A nanobody against a ribosomal subunit interface protein

A phenylalanine sits on a helix of the target, in a stretch that mixes hydrophobic and charged side chains and leads into a proline-rich tail. The target is a ribosomal subunit interface protein from Pseudoxanthomonas wuyuanensis, possibly a single domain of it, and the binder is a nanobody (VHH). All structures here are predicted, and every change in binding is a computational model's judgment of those structures, not a measurement.

Target: MTPFPLKITFQGMDASPALQADIEQHAAKLERFAPRLTACSVSVQQSERRHQKGNRYLVRIHATLPGGEIEAGHTAAPDRSHEDPYVAVRDAFTALRRQLEDFVRIQRGDVKRHSLASPPP

Starting nanobody: QVQLVESGGGLVQAGGSLRLSCAASGSISGIKATGWYRQAPGKERELVAAIILGSTFTYYADSVKGRFTISRDNAKNTVYLQMNSLKPEDTAVYYCAAYDSKYDILYWGQGTQVTVSS

Here is the predicted structure of the unmutated complex.
Amino acid sequence: MTPFPLKITFQGMDASPALQADIEQHAAKLERFAPRLTACSVSVQQSERRHQKGNRYLVRIHATLPGGEIEAGHTAAPDRSHEDPYVAVRDAFTALRRQLEDFVRIQRGDVKRHSLASPPP
Amino acid sequence: QVQLVESGGGLVQAGGSLRLSCAASGSISGIKATGWYRQAPGKERELVAAIILGSTFTYYADSVKGRFTISRDNAKNTVYLQMNSLKPEDTAVYYCAAYDSKYDILYWGQGTQVTVSS
Repeated sequence: MTPFPLKITFQGMDASPALQADIEQHAAKLERFAPRLTACSVSVQQSERRHQKGNRYLVRIHATLPGGEIEAGHTAAPDRSHEDPYVAVRDAFTALRRQLEDFVRIQRGDVKRHSLASPPP
Repeated sequence: QVQLVESGGGLVQAGGSLRLSCAASGSISGIKATGWYRQAPGKERELVAAIILGSTFTYYADSVKGRFTISRDNAKNTVYLQMNSLKPEDTAVYYCAAYDSKYDILYWGQGTQVTVSS
């Protein structure tokens, strides 16, 4: 059993084994940043475009930690990064990682034991 | 440079409520997380609640979950801790802390005393 179950859902599109494998690889890297994760849920929503070729993708990630949950993801945007589902996945996991790192910093309650900078309280 | 100013502490009877405020000023654009710590005499400092900028995530220590609520007013650059159903064991100095990811620095306020009498 992995230390954090991963659930992947697809909306507005059929399940994609290749995209699933990509999501699994990104999720596996989270353990380095957030060893206390207890669950992770990823949804990929494909939306139809009104006036443009191709589709847009919204990826939402819901990560569960002791004491709370983090949701990361982006509404589909007009730029090219959201027309590629692999980029949408990468961007969502990048956002999640940054939020997890910010939480770890404030959870520890100090800057460093041996800081190169000198930020006293 | 970021300055944090806590207010709202005081003496309250058990079962009562207090609302703490932490106003941030200065170069706050790099602040990504804000939280409340407390330290009772003879005890280690503990994280009570935290909020992450750009996230729905809030953290609460088990001892305060369901009684305390952290919130942020972005227009005022102020983070609040609403403390309900206070107990004598909540007596502590409460510190606001803010994480600046641009400089990898954790800023601290001066602390505000909360005393809960039985």

Numbering runs sequentially along each chain, with no antibody scheme applied. Each variant is made from the best design so far, the incumbent, and compared with it.

1. K32N replaces a CDR1 lysine with a shorter, neutral amide. The starting design cannot be placed reliably on the target, so the lysine has no contacts to report. Predicted binding is essentially unchanged, and the starting design remains the incumbent. N32 lies against the target's D102 and forms a hydrogen bond with it, a natural pairing of amide and carboxylate that apparently brings no net gain.

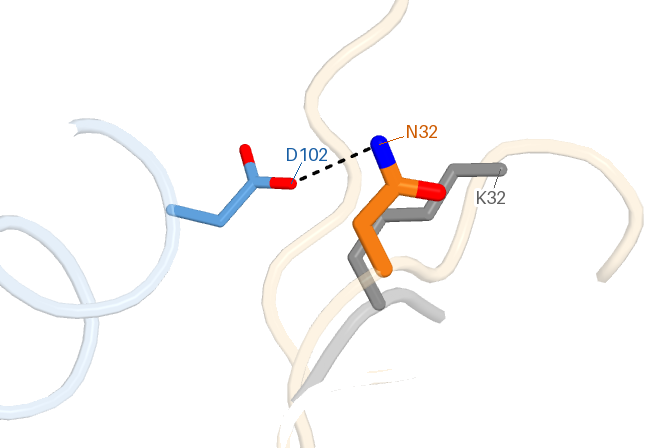
K32N beside the target's D102, with the old side chain in gray, the new one in orange and target residues in blue. Dashes in these pictures mark polar contacts in a single prediction; the text counts only contacts that most of the models share.

2. L106I moves the branch point of a CDR3 side chain closer to the backbone without changing its size. The leucine's contacts are unknown, since the incumbent has no dependable placement. Predicted binding is improved, and this variant becomes the incumbent. The binder's I106 rests against the target's G109 and V111, in the loop just past the helix. Glycine has no side chain and lets a neighbor approach the backbone closely; the compact, beta-branched isoleucine may fit that surface better than leucine does.

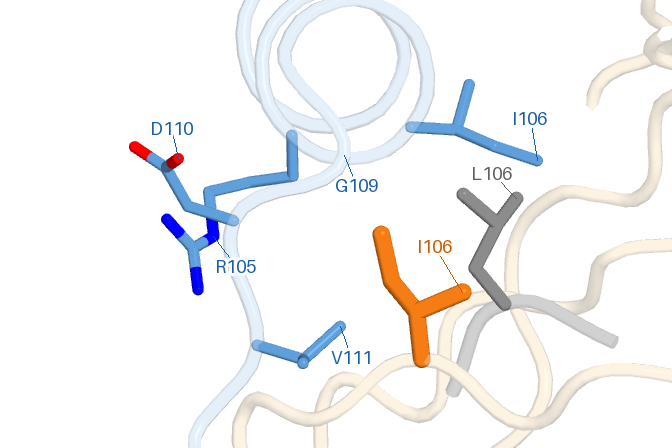
L106I with the target's R105, I106, G109, D110 and V111.

3. T56V exchanges a hydroxyl for a methyl group in CDR2, where the threonine only grazes the target's E71. The mutation is predicted to be very helpful, and the incumbent now carries L106I/T56V. V56 settles against the target's A72 and G73, while the binder's I106 loses its contact with V111. These small strand residues offer no side-chain partner for a hydroxyl, so a wholly nonpolar group of the same shape probably suits them better.

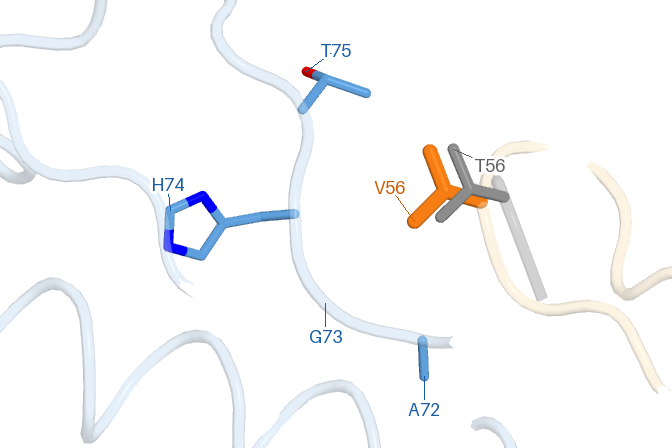
T56V with the target's A72, G73, H74 and T75.

4. F57W enlarges an aromatic ring in CDR2. The phenylalanine sits among the target's I70, L96, Q99, L100 and F103, a largely hydrophobic groove between strand and helix. Predicted binding is sharply reduced, and F57 stays. The model no longer finds a convincing arrangement for the complex. A likely reason is that the groove accommodates a plain phenyl ring but not the broader indole with its polar NH.

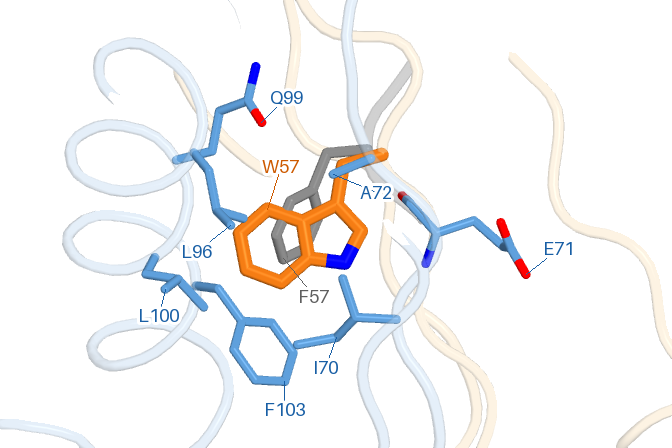
F57W, overlaid on the earlier design's pose, with the target's I70, L96, Q99, L100 and F103.

5. D104N removes a negative charge from CDR3 while keeping nearly the same shape. The aspartate forms salt bridges with the target's R105 and K112 and also lies along the lysine's side chain. The change is predicted to be very harmful and is not kept. The variant's position on the target becomes uncertain. Because asparagine can still make hydrogen bonds and takes up about the same room, the charge itself appears to be what this basic patch needs.

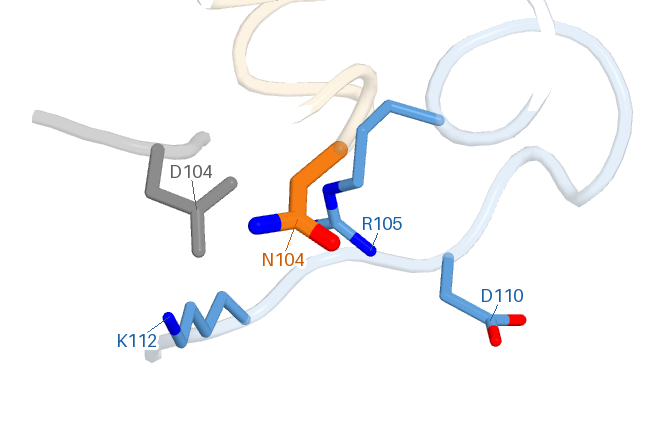
D104N, overlaid on the earlier design's pose, with the target's R105, D110 and K112.

6. Y103W puts a larger ring at a CDR3 position where the tyrosine just brushes the target's R113. Predicted binding is greatly reduced, so the tyrosine is retained. No reliable complex emerges, and so slight an original contact does not explain the loss. The tyrosine may help to shape CDR3, but that is conjecture.

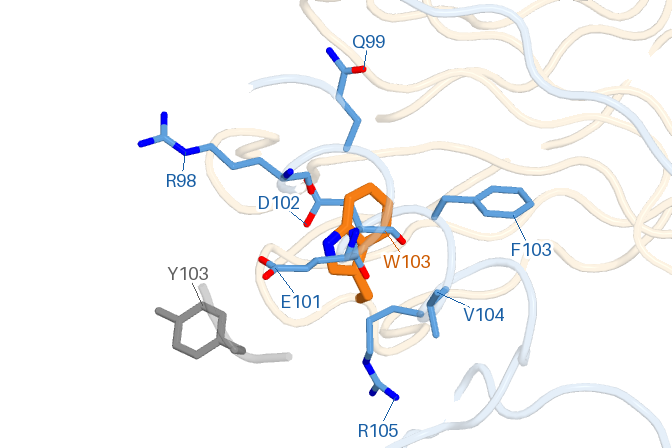
Y103W, overlaid on the earlier design's pose, with target residues R98, Q99 and E101 through R105.

7. Y99W swaps another CDR3 tyrosine, which lies against D102 and R105 on the target's helix, for tryptophan. This mutation is predicted to be strongly harmful, and the incumbent stands. W99 keeps those contacts and also reaches the target's I106, but the interface loosens elsewhere. The binder's Y37 loses its hydrogen bond to the backbone of Q107, its A50 leaves the target's F103, and its I52 leaves D102. The indole seems to gain local contact at the cost of how the whole nanobody seats on the helix.

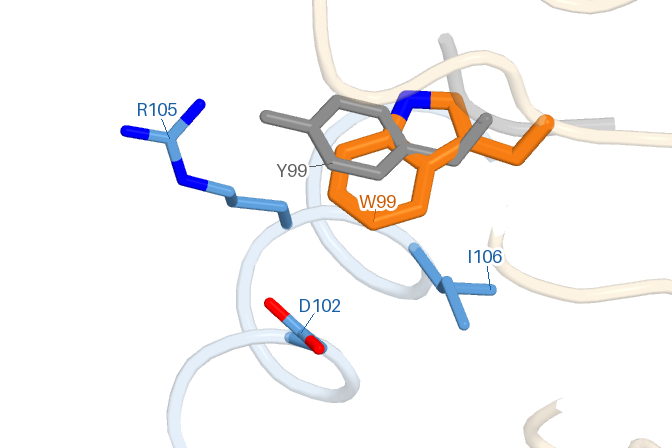
Y99W with the target's D102, R105 and I106.

8. I106W introduces a large aromatic side chain where the binder's isoleucine meets the target's G109. The result is a large reduction in predicted binding, and isoleucine stays. The model cannot settle on a binding position for this variant. The space beside the glycine is plausibly too shallow for an indole.

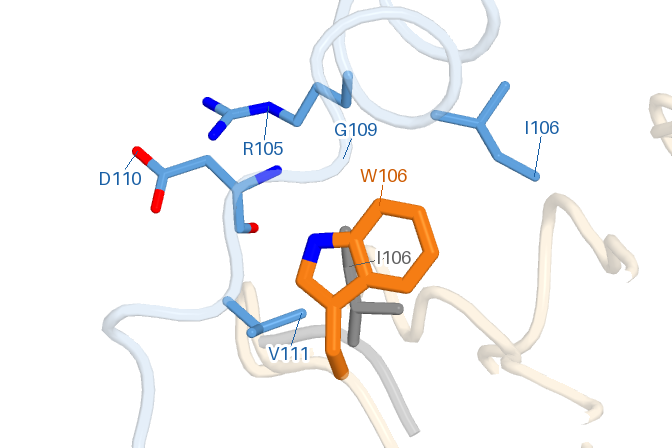
I106W with the target's R105, I106, G109, D110 and V111.

9. D104L substitutes a hydrophobic side chain for the CDR3 aspartate that pairs with the target's R105 and K112. Predicted binding is much reduced, and the mutation is dropped. L104 makes only glancing contact with the target's R105 and V111, and the salt bridges are gone. The binder's K32 also loses D102, and its A97 loses the target's I106. Both a polar and a nonpolar neutral replacement fare poorly, which supports the inference that the negative charge helps hold CDR3 against the target.

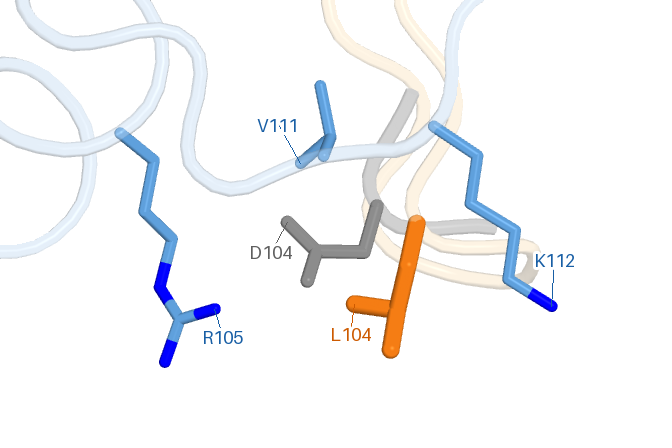
D104L with the target's R105, V111 and K112.

10. A97W replaces a methyl group at the base of CDR3 with the largest side chain. The alanine touches the target's I106. The substitution is predicted to be severely harmful, leaving A97 in place. The complex can no longer be modelled with confidence. If a methyl group already reaches the target's helix, there is probably no room for an indole between the two proteins.

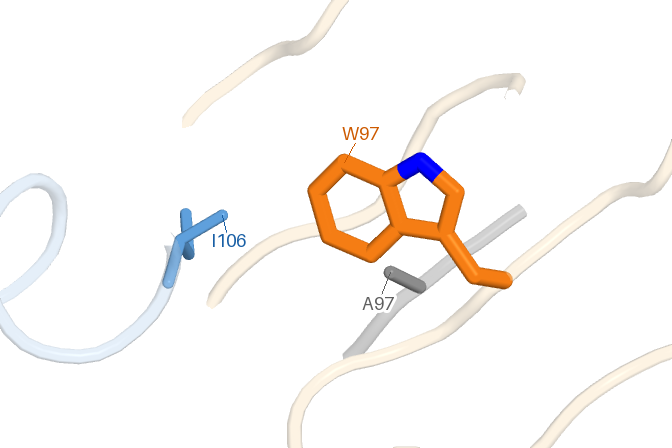
A97W with the target's I106.

11. I106M trades the branched CDR3 residue beside the target's G109 for a longer, flexible one. Predicted binding is reduced by a wide margin, and the incumbent is kept. M106 still touches G109 and extends to the target's I106. However, the binder's A97 loses contact with that same isoleucine, and its V56 leaves A72. The longer chain may intrude on the helix and nudge the nanobody out of its close fit.

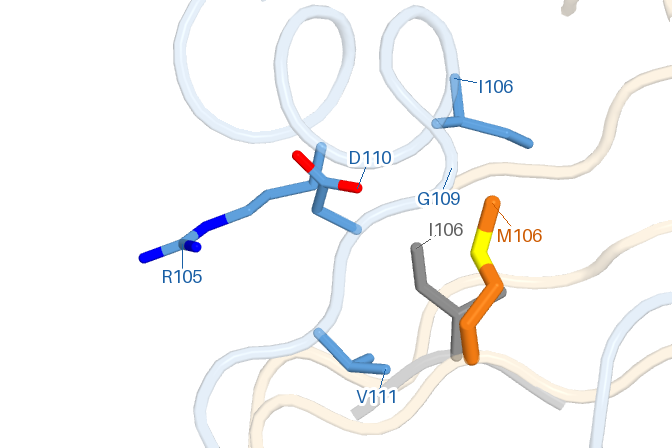
I106M with the target's R105, I106, G109, D110 and V111.

12. Y99H puts a smaller, more polar ring in place of the CDR3 tyrosine that lies on the target's D102 and R105. It is predicted to be very harmful, so Y99 remains. No trustworthy placement is found. Histidine may cover too little of the helix, whereas tryptophan appears to take up too much room, suggesting that tyrosine's size and shape suit this spot.

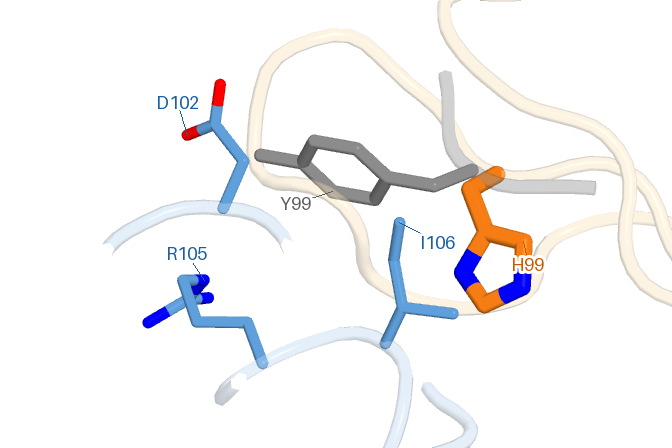
Y99H with the target's D102, R105 and I106.

13. I106Y brings a phenol ring to the CDR3 position that contacts the target's G109. Predicted binding is markedly reduced, and the mutation is not carried forward. The variant has no well-defined position on the target. With leucine, methionine, tryptophan and tyrosine all faring worse than isoleucine, the preference here seems to be for a short, beta-branched shape rather than for hydrophobicity alone.

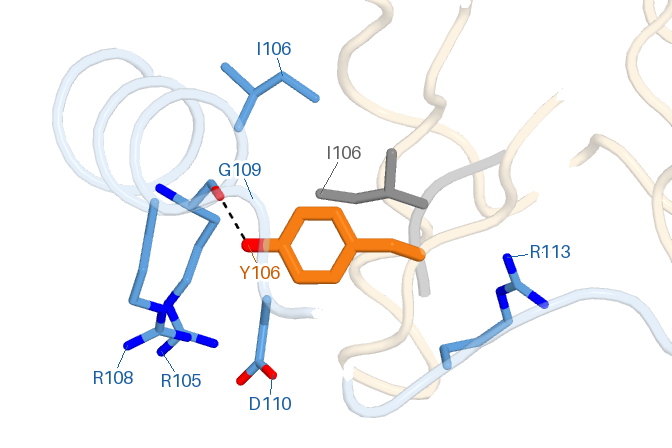
I106Y with the target's R105, I106, R108, G109, D110 and R113.

14. F57Y adds a hydroxyl to the CDR2 ring that sits among the target's I70, L96, Q99, L100 and F103. The addition is predicted to be highly harmful, and phenylalanine is retained. Y57 forms a hydrogen bond to the backbone of the target's P66 and lies against G68, E69, I70 and F103, no longer reaching L96, Q99 or L100. The binder's L47 and A50 lose the target's F103, and its V56 loses A72. Like tryptophan, tyrosine adds both bulk and a polar group, which the groove probably cannot accept. The new hydrogen bond does not appear to repay the lost hydrophobic contact.

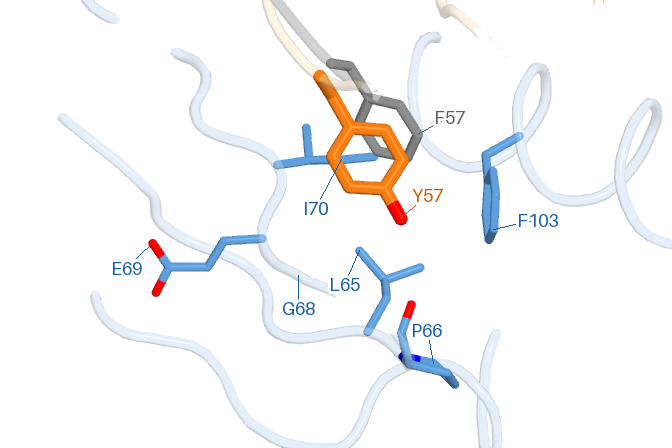
F57Y, with the old binder overlaid on the new pose, beside the target's L65, P66, G68, E69, I70 and F103.

15. T58S removes a methyl group from a CDR2 residue whose backbone forms a hydrogen bond with the backbone of the target's E71. Predicted binding is greatly reduced, and threonine stays. S58 keeps that hydrogen bond, while the nearby V56 loses the target's A72. These changes explain little of so large an effect. Threonine favors an extended backbone more than serine does, so it may steady CDR2 along the target's strand.

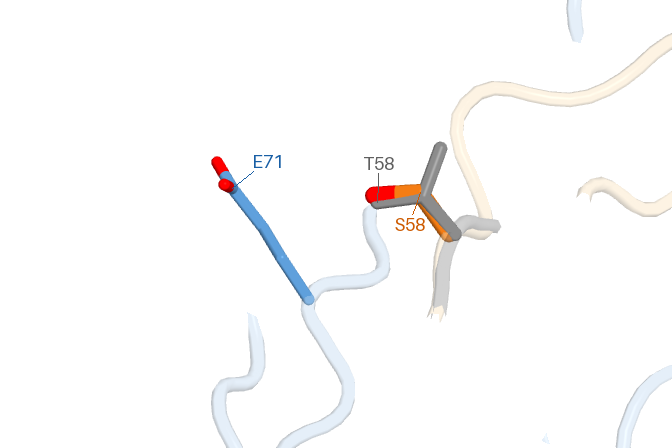
T58S with the target's E71.

16. K32A shortens the CDR1 lysine that lies against the target's D102 to a methyl group. The mutation is predicted to be very harmful, and the incumbent holds. A32 still touches D102, but the nanobody shifts: its L47 and A50 lose the target's F103, and its V56 loses A72. Asparagine is predicted to be harmless at this position, though in the starting background, so positive charge may not be essential. A polar side chain longer than alanine's may be what keeps the spacing beside D102.

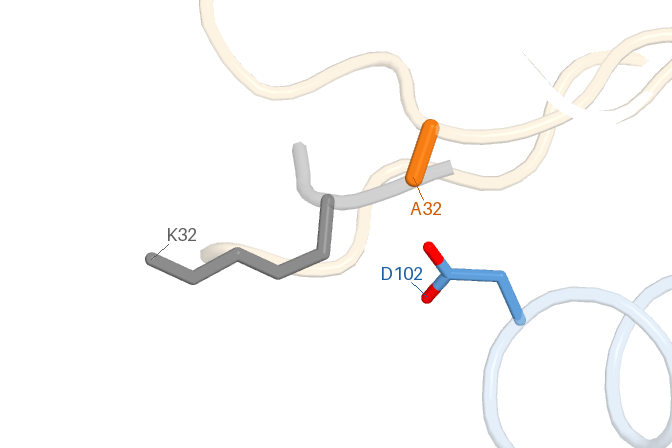
K32A with the target's D102.

The best design overall is L106I/T56V. Its predicted binding is greatly improved over the start, and its modelled interface is moderately confident.

Final nanobody: QVQLVESGGGLVQAGGSLRLSCAASGSISGIKATGWYRQAPGKERELVAAIILGSVFTYYADSVKGRFTISRDNAKNTVYLQMNSLKPEDTAVYYCAAYDSKYDIIYWGQGTQVTVSS

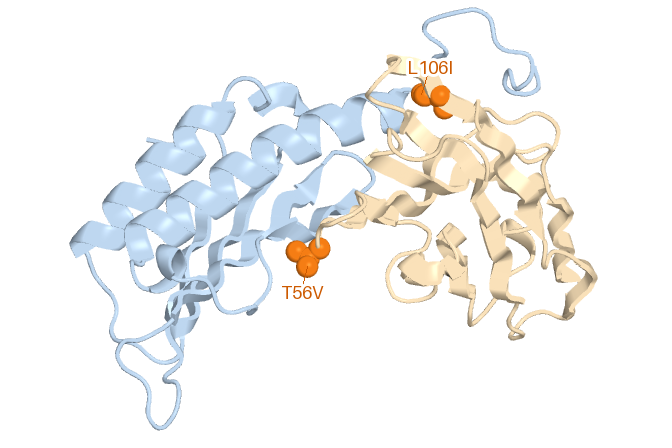
The whole final complex, with the target in pale blue, the binder in pale orange and the side chains that differ from the start as orange spheres.

The predictions favor a binder that surrounds the target's helical phenylalanine, F103, with closely fitted hydrophobic side chains. The binder's F57 fills the groove beside it, and L47, A50, I52 and Y59 also touch it, though these last positions are untested. Along the neighboring strand and loop, the binder's T58, Y60 and D62 form backbone hydrogen bonds with the target's E71, E69 and G67. Threonine is preferred to serine at binder position 58, and nonpolar valine is preferred at 56, over the target's A72 and G73.

Toward the end of the helix, the predictions favor a small alanine at binder position 97 against the target's I106, tyrosine at 99 over D102 and R105, and beta-branched isoleucine at 106 against G109. Binder position 104 needs a negative charge for the target's R105 and K112. They also favor keeping lysine, or perhaps another polar residue, at binder position 32, and tyrosine at 103, although the reason for that tyrosine is unclear.

The changes to avoid are added bulk in these close-fitting places, polar groups in the phenylalanine groove, neutralizing the binder's D104, and trimming its K32 or T58. In these models, a new local contact is no gain if it unseats the rest of the interface.